The target is an ABM domain-containing protein from Sordariales.

Target sequence: MTVNILAIFTPKPDRVARLEELARECAAHVKDNEPGTLKYQWFKTGTKEQPKIVVYADKDALNAHAVGPKLKWLLEVEKKEQNLAAPLEILPLEQIAGFASRDGAKI

Starting nanobody, numbered sequentially along the chain: QVQLQESGGGLVQPGGSLRLSCAASGTLDDAPLLGWYRQAPGKERELVASIFRDGVTQYAESVEGRFTISRDNVKNTLYLQMNSLKPEDTAMYYCRDMFGFSWGQGTQVTVSS

Backbone model:
Amino acid sequence: MTVNILAIFTPKPDRVARLEELARECAAHVKDNEPGTLKYQWFKTGTKEQPKIVVYADKDALNAHAVGPKLKWLLEVEKKEQNLAAPLEILPLEQIAGFASRDGAKI
Amino acid sequence: QVQLQESGGGLVQPGGSLRLSCAASGTLDDAPLLGWYRQAPGKERELVASIFRDGVTQYAESVEGRFTISRDNVKNTLYLQMNSLKPEDTAMYYCRDMFGFSWGQGTQVTVSS
């Protein structure tokens, strides 16, 4: 069974680039070390005054109980660096409809 | 899915303290992230504190240093200790398993002279 989550980071406006760096490190780790995670995408949105960085991820039911070493690592970094203007929010997602890829999809 | 029931709200003067409790219908051992939210009249709900299974915590800047979140896995209870309360802390407070979809009815906190 798959659990879908959305994590919402609210960086301070001058810390967006730092969060992008951290996101790239997380994505590389998950790609190389978490083959059970099939969807893991980081996005930037919001405004210059209220920036948002968002990650959508799937988790199987076992991994939903373990927040994962990279999320814990991100929170430890936040404790030291204070990059966020608001605490991390995590939302569970229930899939209604859609698709992830087409056969052989290219970009 | 664990059901959660809030209690401990009330009327308190500015500078006072309250301790909110959140009782779980099942074990909290499997809940990776628990949180307290609040919603003031006419405002959006906001996350004020969260705690991971391993004890790592986060706080909204507006409550940092005044509020303390904790969990007692033996009693299956989440707590929010609120000190140095201000009128702007007046809100309905909700506890939540942050991987869950449901909200409880909440407990009202009113900070007023």
């Amino acid at each position: 069974m798959t659990v879908n989550i959305l994590a919402i980071f609210t960086p301070k406006p001058d810390r967006v680039a730092r969060l992008e760096e951290l996101a790239r490190e997380c994505a590389a780790h998950v790609k190389d070390n978490e083959p059970g995670t099939l969807k893991y995408q980081w996005f930037k949105t919001g405004t210059k005054e209220q920036p948002k960085i968002v990650v959508y991820a799937d988790k199987d039911a076992l991994n939903a109980h373990a927040v994962g070493p990279k999320l814990k690592w991100l929170l430890e970094v936040e404790k030291k660096e204070q990059n966020l203007a608001a605490p991390l929010e995590i939302l569970p997602l229930e899939q209604i409809a859609g698709f992830a890829s087409r056969d052989g999809a290219k970009i | 899915q664990v059901q959660l029931q809030e209690s401990g709200g009330g009327l308190v003067q500015p500078g006072g303290s309250l301790r909110l409790s959140c009782a779980a219908s099942g074990t909290l051992d499997d809940a990776p992230l628990l949180g307290w939210y609040r919603q003031a009249p006419g405002k959006e709900r906001e996350l004020v504190a969260s705690i991971f299974r391993d004890g790592v915590t986060q706080y909204a800047e507006s409550v940092e240093g005044r509020f303390t979140i904790s969990r007692d896995n033996v009693k299956n209870t989440l707590y929010l200790q609120m000190n140095s309360l201000k009128p702007e802390d007046t809100a309905m407070y909700y506890c939540r398993d942050m991987f869950g979809f449901s909200w409880g009815q909440g407990t009202q906190v009113t900070v007023s002279s």

Every structure and binding outcome here is a computed prediction, and none has been measured.

It would seem that L33->R with Q58->R leaves the nanobody's predicted affinity far lower. In the starting design, our template, CDR1's L33 rests on target I90, while CDR2's Q58 touches target P87 and hydrogen-bonds to the L88 backbone. The mutant has no reliable pose. Charges may suit these nonpolar surroundings poorly, but we can't blame either arginine alone.

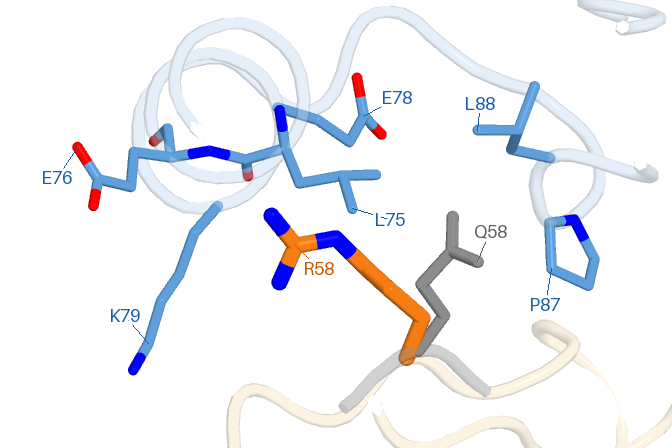
Q58->R laid onto the template's pose near target P87 and L88, with the old side chain gray, the new one orange and target residues blue. The close-ups each come from a single predicted structure, whose polar contacts are dashed; the text goes by what most predictions agree on, which may be fewer bonds.

The predicted outcome for F101->Y, compared with the template, is a loss. This CDR3 phenylalanine lies against target P92, L93 and E94. Tyrosine adds only a hydroxyl, yet its placement is uncertain; perhaps that group finds no partner.

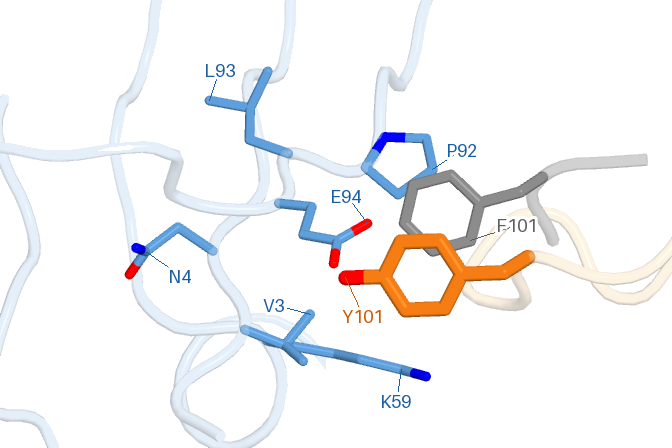
F101->Y beside target P92, L93 and E94.

With M98->L, also in CDR3, modelled binding is diminished. The methionine only grazes target L88, I90 and P92, and the mutant can't be placed with confidence. Such light contacts don't explain the loss.

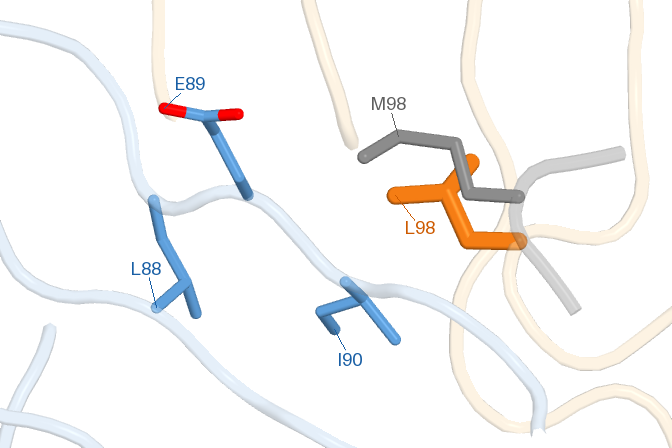
M98->L beside target L88, E89 and I90.

Set against the template, Q58->W is predicted to be inferior. No dependable pose emerges. The bulky indole may fit poorly where glutamine reaches the target's L88 backbone.

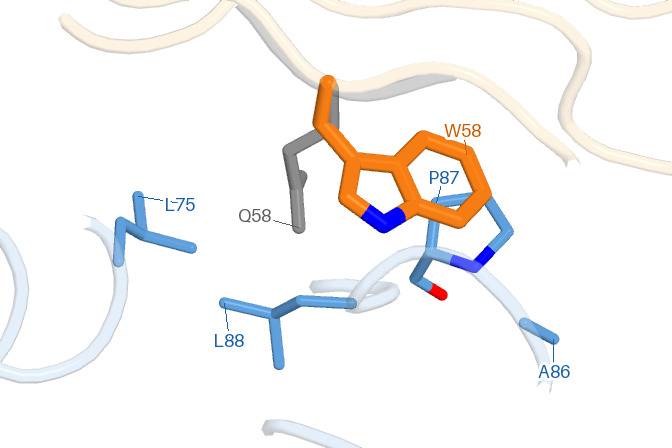
Q58->W laid onto the template's pose near target P87 and L88.

It would seem that D54->F, in CDR2, leaves predicted affinity higher. Aspartate forms a salt bridge with target K72. Phenylalanine gives that up but still touches the lysine and adds target V67 and L75, while binder F99 picks up target K59. Covering nonpolar surface is apparently worth more here than pairing charges. This mutant becomes the template.

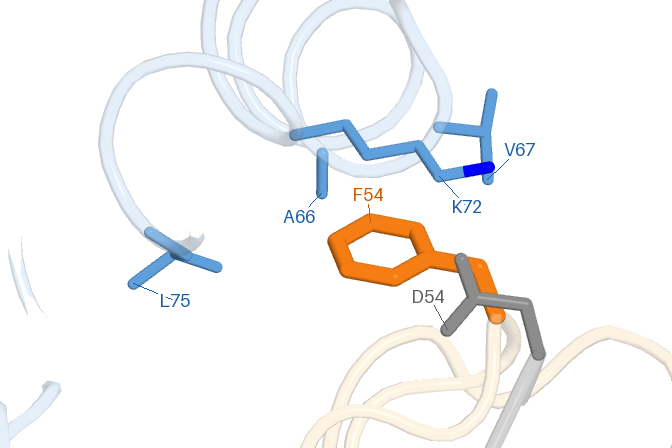
D54->F among target V67, K72 and L75.

The computed outcome for F54->Y, R96->Y and F101->Y together is a heavy loss. In the template, F54 covers the patch we just saw, CDR3's R96 brushes target I90 and P92, and F101 holds target P92 through E94. The mutant's pose is unresolved. F101->Y is already unfavorable alone, so we learn little about the other tyrosines.

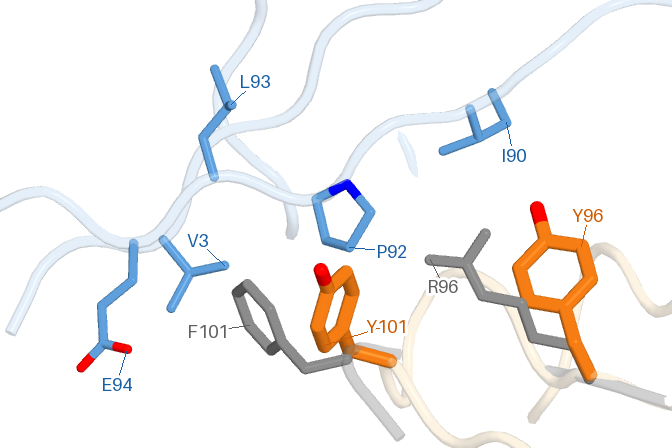
F101->Y and R96->Y laid onto the template's pose near target I90, P92, L93 and E94.

With F52->W and V56->I, both in CDR2, modelled binding is enhanced. The template's F52 touches target L75, and tryptophan extends to target L71 and L88 as well. Valine hardly reaches L75, whereas isoleucine settles against it and target E76. The larger side chains plausibly fill the space between helix and loop better. They share the credit, and both enter the template.

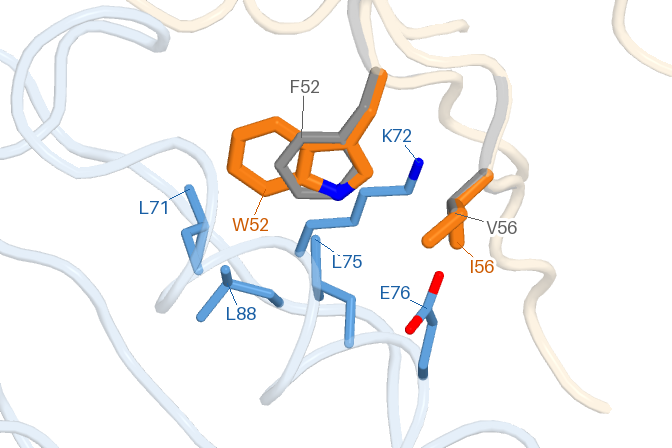
F52->W and V56->I beside target L71, L75, E76 and L88.

Set against this new template, P32->L in CDR1 is predicted to be inferior. Neither proline nor leucine keeps a consistent hold on the target. Binder F101 loses its contact with target V3, but the link to the mutation is unclear.

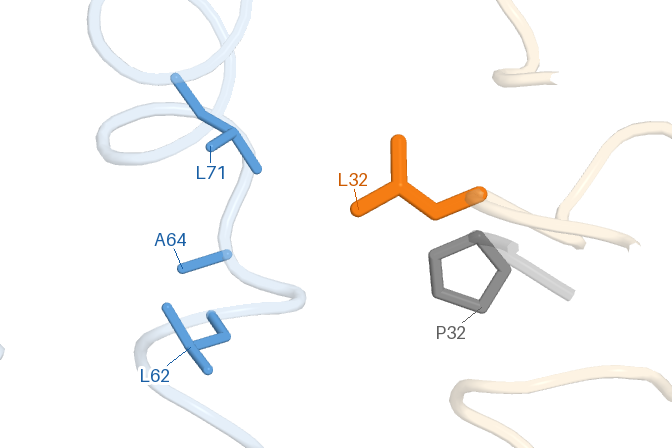
P32->L near target L62, A64 and L71.

It would seem that P32->V with F101->H leaves predicted affinity much lower. P32 has no stable contact to lose, but F101 sits against target V3 and P92 through E94. The mutant lacks a trustworthy pose. The smaller, more polar histidine is a suspect, though valine may contribute.

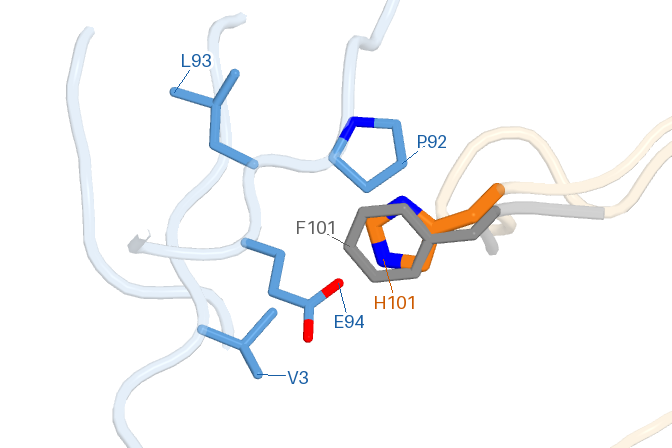
F101->H laid onto the template's pose near target V3, P92, L93 and E94.

The computed outcome for D29->S, P32->L and L33->A, all in CDR1, is a gain. Position 29 stays clear of the target, L32 just brushes target L71, and alanine gives up L33's faint contact with target I90. Binder W52 now reaches I90, while framework Y37 loses its hydrogen bond and packing with target E89, and binder F99 leaves target L62. Notice that P32->L alone is a loss, so context matters. Trimming L33 may make room for the tryptophan, but no mutant isolates that. All three join the template.

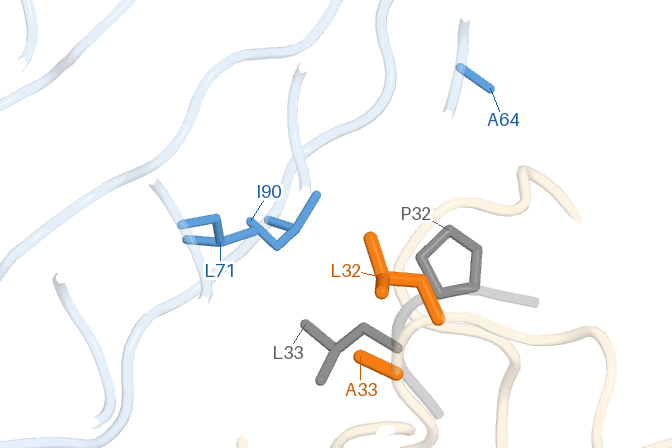
P32->L and L33->A near target A64, L71 and I90.

With R53->F, in CDR2, modelled binding is sharply diminished. Arginine only skims target H65, and the mutant has no convincing pose. That slight contact doesn't account for so large a drop.

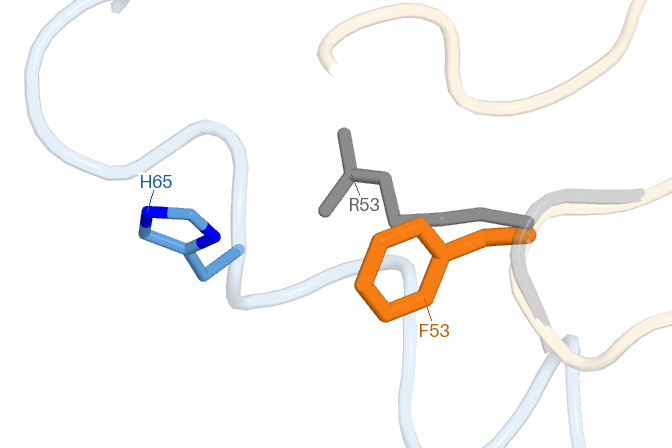
R53->F laid onto the template's pose near target H65.

Set against the template, I56->P is predicted to be far inferior. Isoleucine leans on target L75 and E76, and with proline the pose becomes uncertain. Proline has less reach and restricts the backbone, so it may distort CDR2.

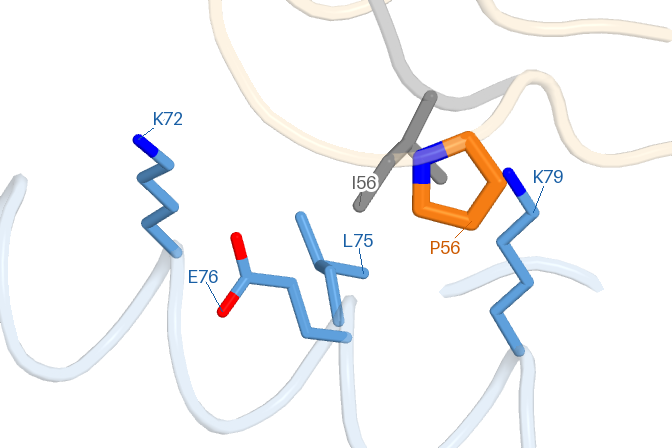
I56->P laid onto the template's pose near target L75 and E76.

It would seem that Q58->F leaves predicted affinity about where it was. The contact with target P87 and the hydrogen bond to target L88 give way to packing on target L75, E78 and K79. The backbone of binder T57 bonds to K79, and binder L32 gains target L71 as W52 loses it. This looks like an even trade, which the larger tryptophan may be unable to make. The template keeps glutamine.

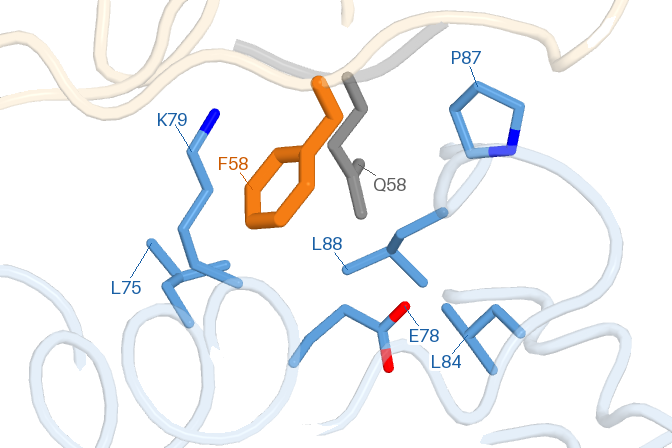
Q58->F among target L75, E78, K79, P87 and L88.

The computed outcome for W52->M, I56->Q and R96->D is a large loss. The template's W52 spans target L71, L75, L88 and I90, its I56 meets target L75 and E76, and its R96 grazes target P92. The mutant can't be reliably positioned. Removing a broad ring, adding polarity and reversing a charge could each contribute.

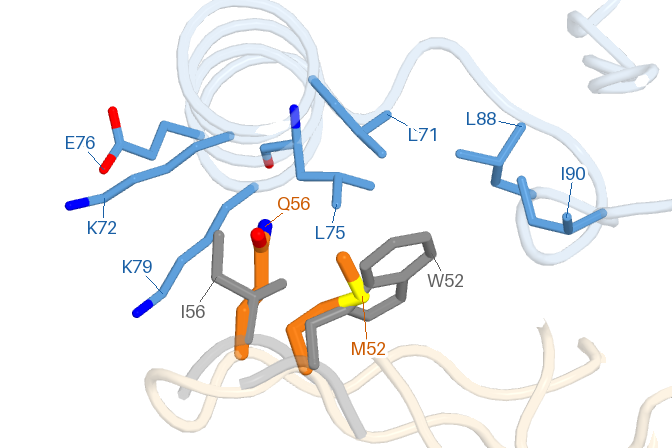
W52->M and I56->Q laid onto the template's pose near target L71, L75, E76, L88 and I90.

With S50->R, in CDR2, modelled binding is greatly diminished. Serine makes no lasting contact, whereas arginine hydrogen-bonds to the target's L88 backbone. But binder Q58 loses its own bond to that residue and its contact with target P87, and framework L47 comes off target E89. The new bond seems to come at its neighbors' expense.

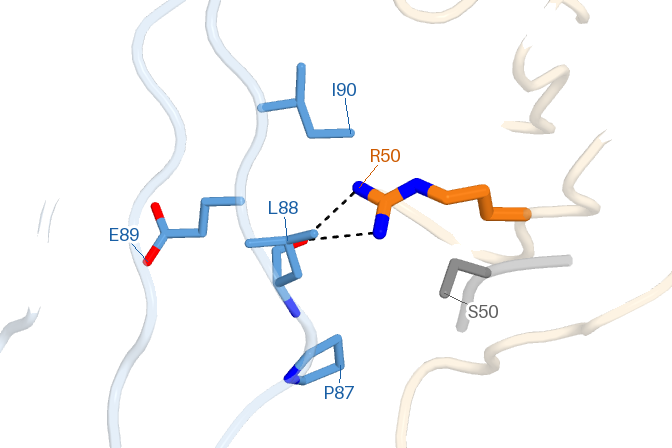
S50->R beside target P87, L88 and E89.

Set against the template, L32->I with F101->Y is predicted to be far inferior. The nanobody adopts a different pose. Position 32 moves from the edge of target L71 onto I90, and position 101 abandons target P92 through E94 for H65. Tyrosine again may be a poor fit for that site, though isoleucine's share is unknown.

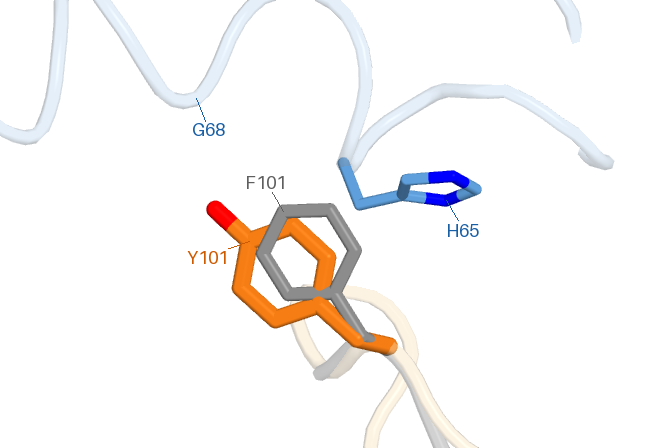
F101->Y near target H65 and G68, with the old binder laid onto the new pose.

It would seem that F54->I with Q58->L leaves predicted affinity far lower. Position 54 keeps target K72 but swaps L75 for V67, and position 58 trades target P87 and the L88 hydrogen bond for K79. Binder L47 also loses target E89. New contacts appear, with binder L32 on target A66, the binder's T57 backbone bonded to target K79, and binder E61 salt-bridged to target K12. They apparently can't make up for what is lost.

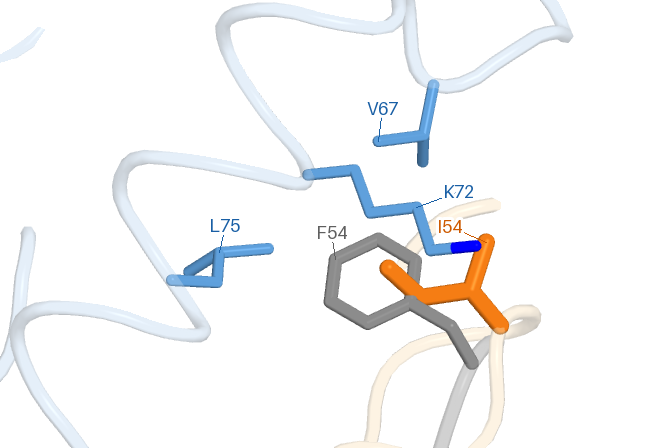
F54->I among target V67, K72 and L75.

The computed outcome for F99->L, in CDR3, is a wash. Leucine keeps phenylalanine's contacts with target I5 and I90 and adds target L91 and P92. Binder L32 gains target L71, while binder L47 loses target E89 and F101 loses target L93. A ring seems dispensable here, but the template keeps F99.

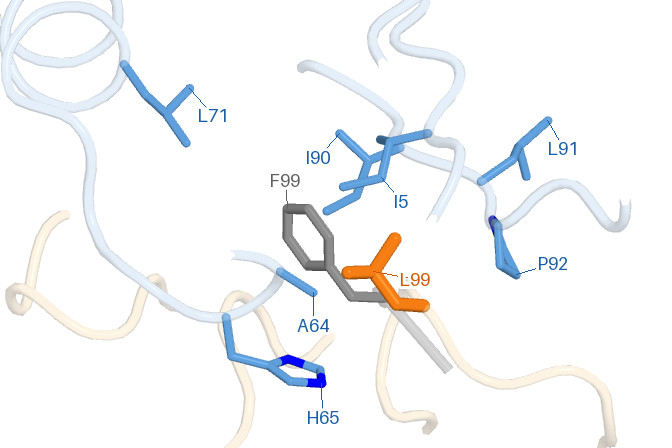
F99->L among target I5, I90, L91 and P92.

With W52->Y and F54->G, modelled binding is diminished. Tyrosine retains target L71, L75 and I90 but misses L88, and glycine forfeits phenylalanine's contacts with target K72 and L75. Less nonpolar surface is covered, which probably explains the loss, though we can't divide it between the mutations.

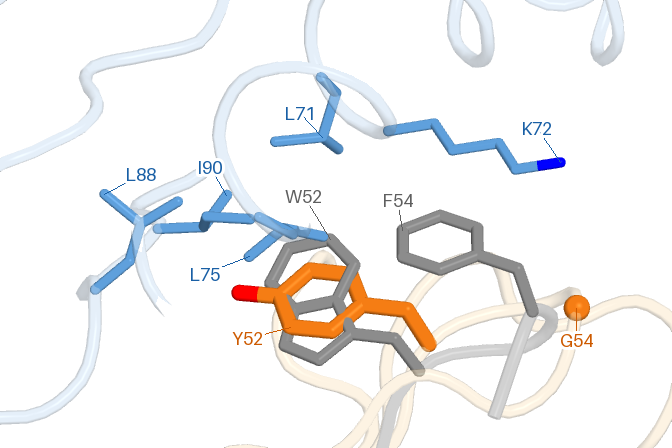
W52->Y and F54->G beside target L71, K72, L75, L88 and I90.

So the best design is the template carrying D29->S, P32->L, L33->A, F52->W, D54->F and V56->I. It has a confidently modelled interface and is predicted to bind far better than the start.

Final sequence: QVQLQESGGGLVQPGGSLRLSCAASGTLSDALALGWYRQAPGKERELVASIWRFGITQYAESVEGRFTISRDNVKNTLYLQMNSLKPEDTAMYYCRDMFGFSWGQGTQVTVSS

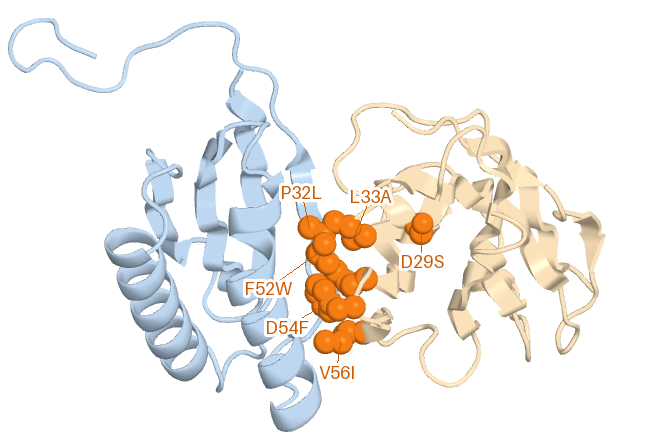
The final complex, with the target pale blue, the binder pale orange and side chains that differ from the start as orange spheres.

What does this target want? The predictions favor large nonpolar side chains in CDR2: W52 across target L71, L75, L88 and I90, F54 on target K72 and L75, and I56 on target L75 and E76. Alongside them, binder Q58 bonds to the target's L88 backbone, though phenylalanine does about as well through other contacts, and framework L47 rests on target P87 and E89. In CDR3, they favor methionine at 98 against target I90, phenylalanine or leucine at 99 on target I5 and I90, and phenylalanine at 101 on target P92 through E94. CDR1 needs little direct contact, and its mutations are favored as a set.

On the binder, the predictions argue against tyrosine at 101, proline at 56, arginine at 50, tryptophan at 58, leucine at 98 and phenylalanine at 53. Above all, they favor covering the target's nonpolar surface without displacing the neighbors that already hold it.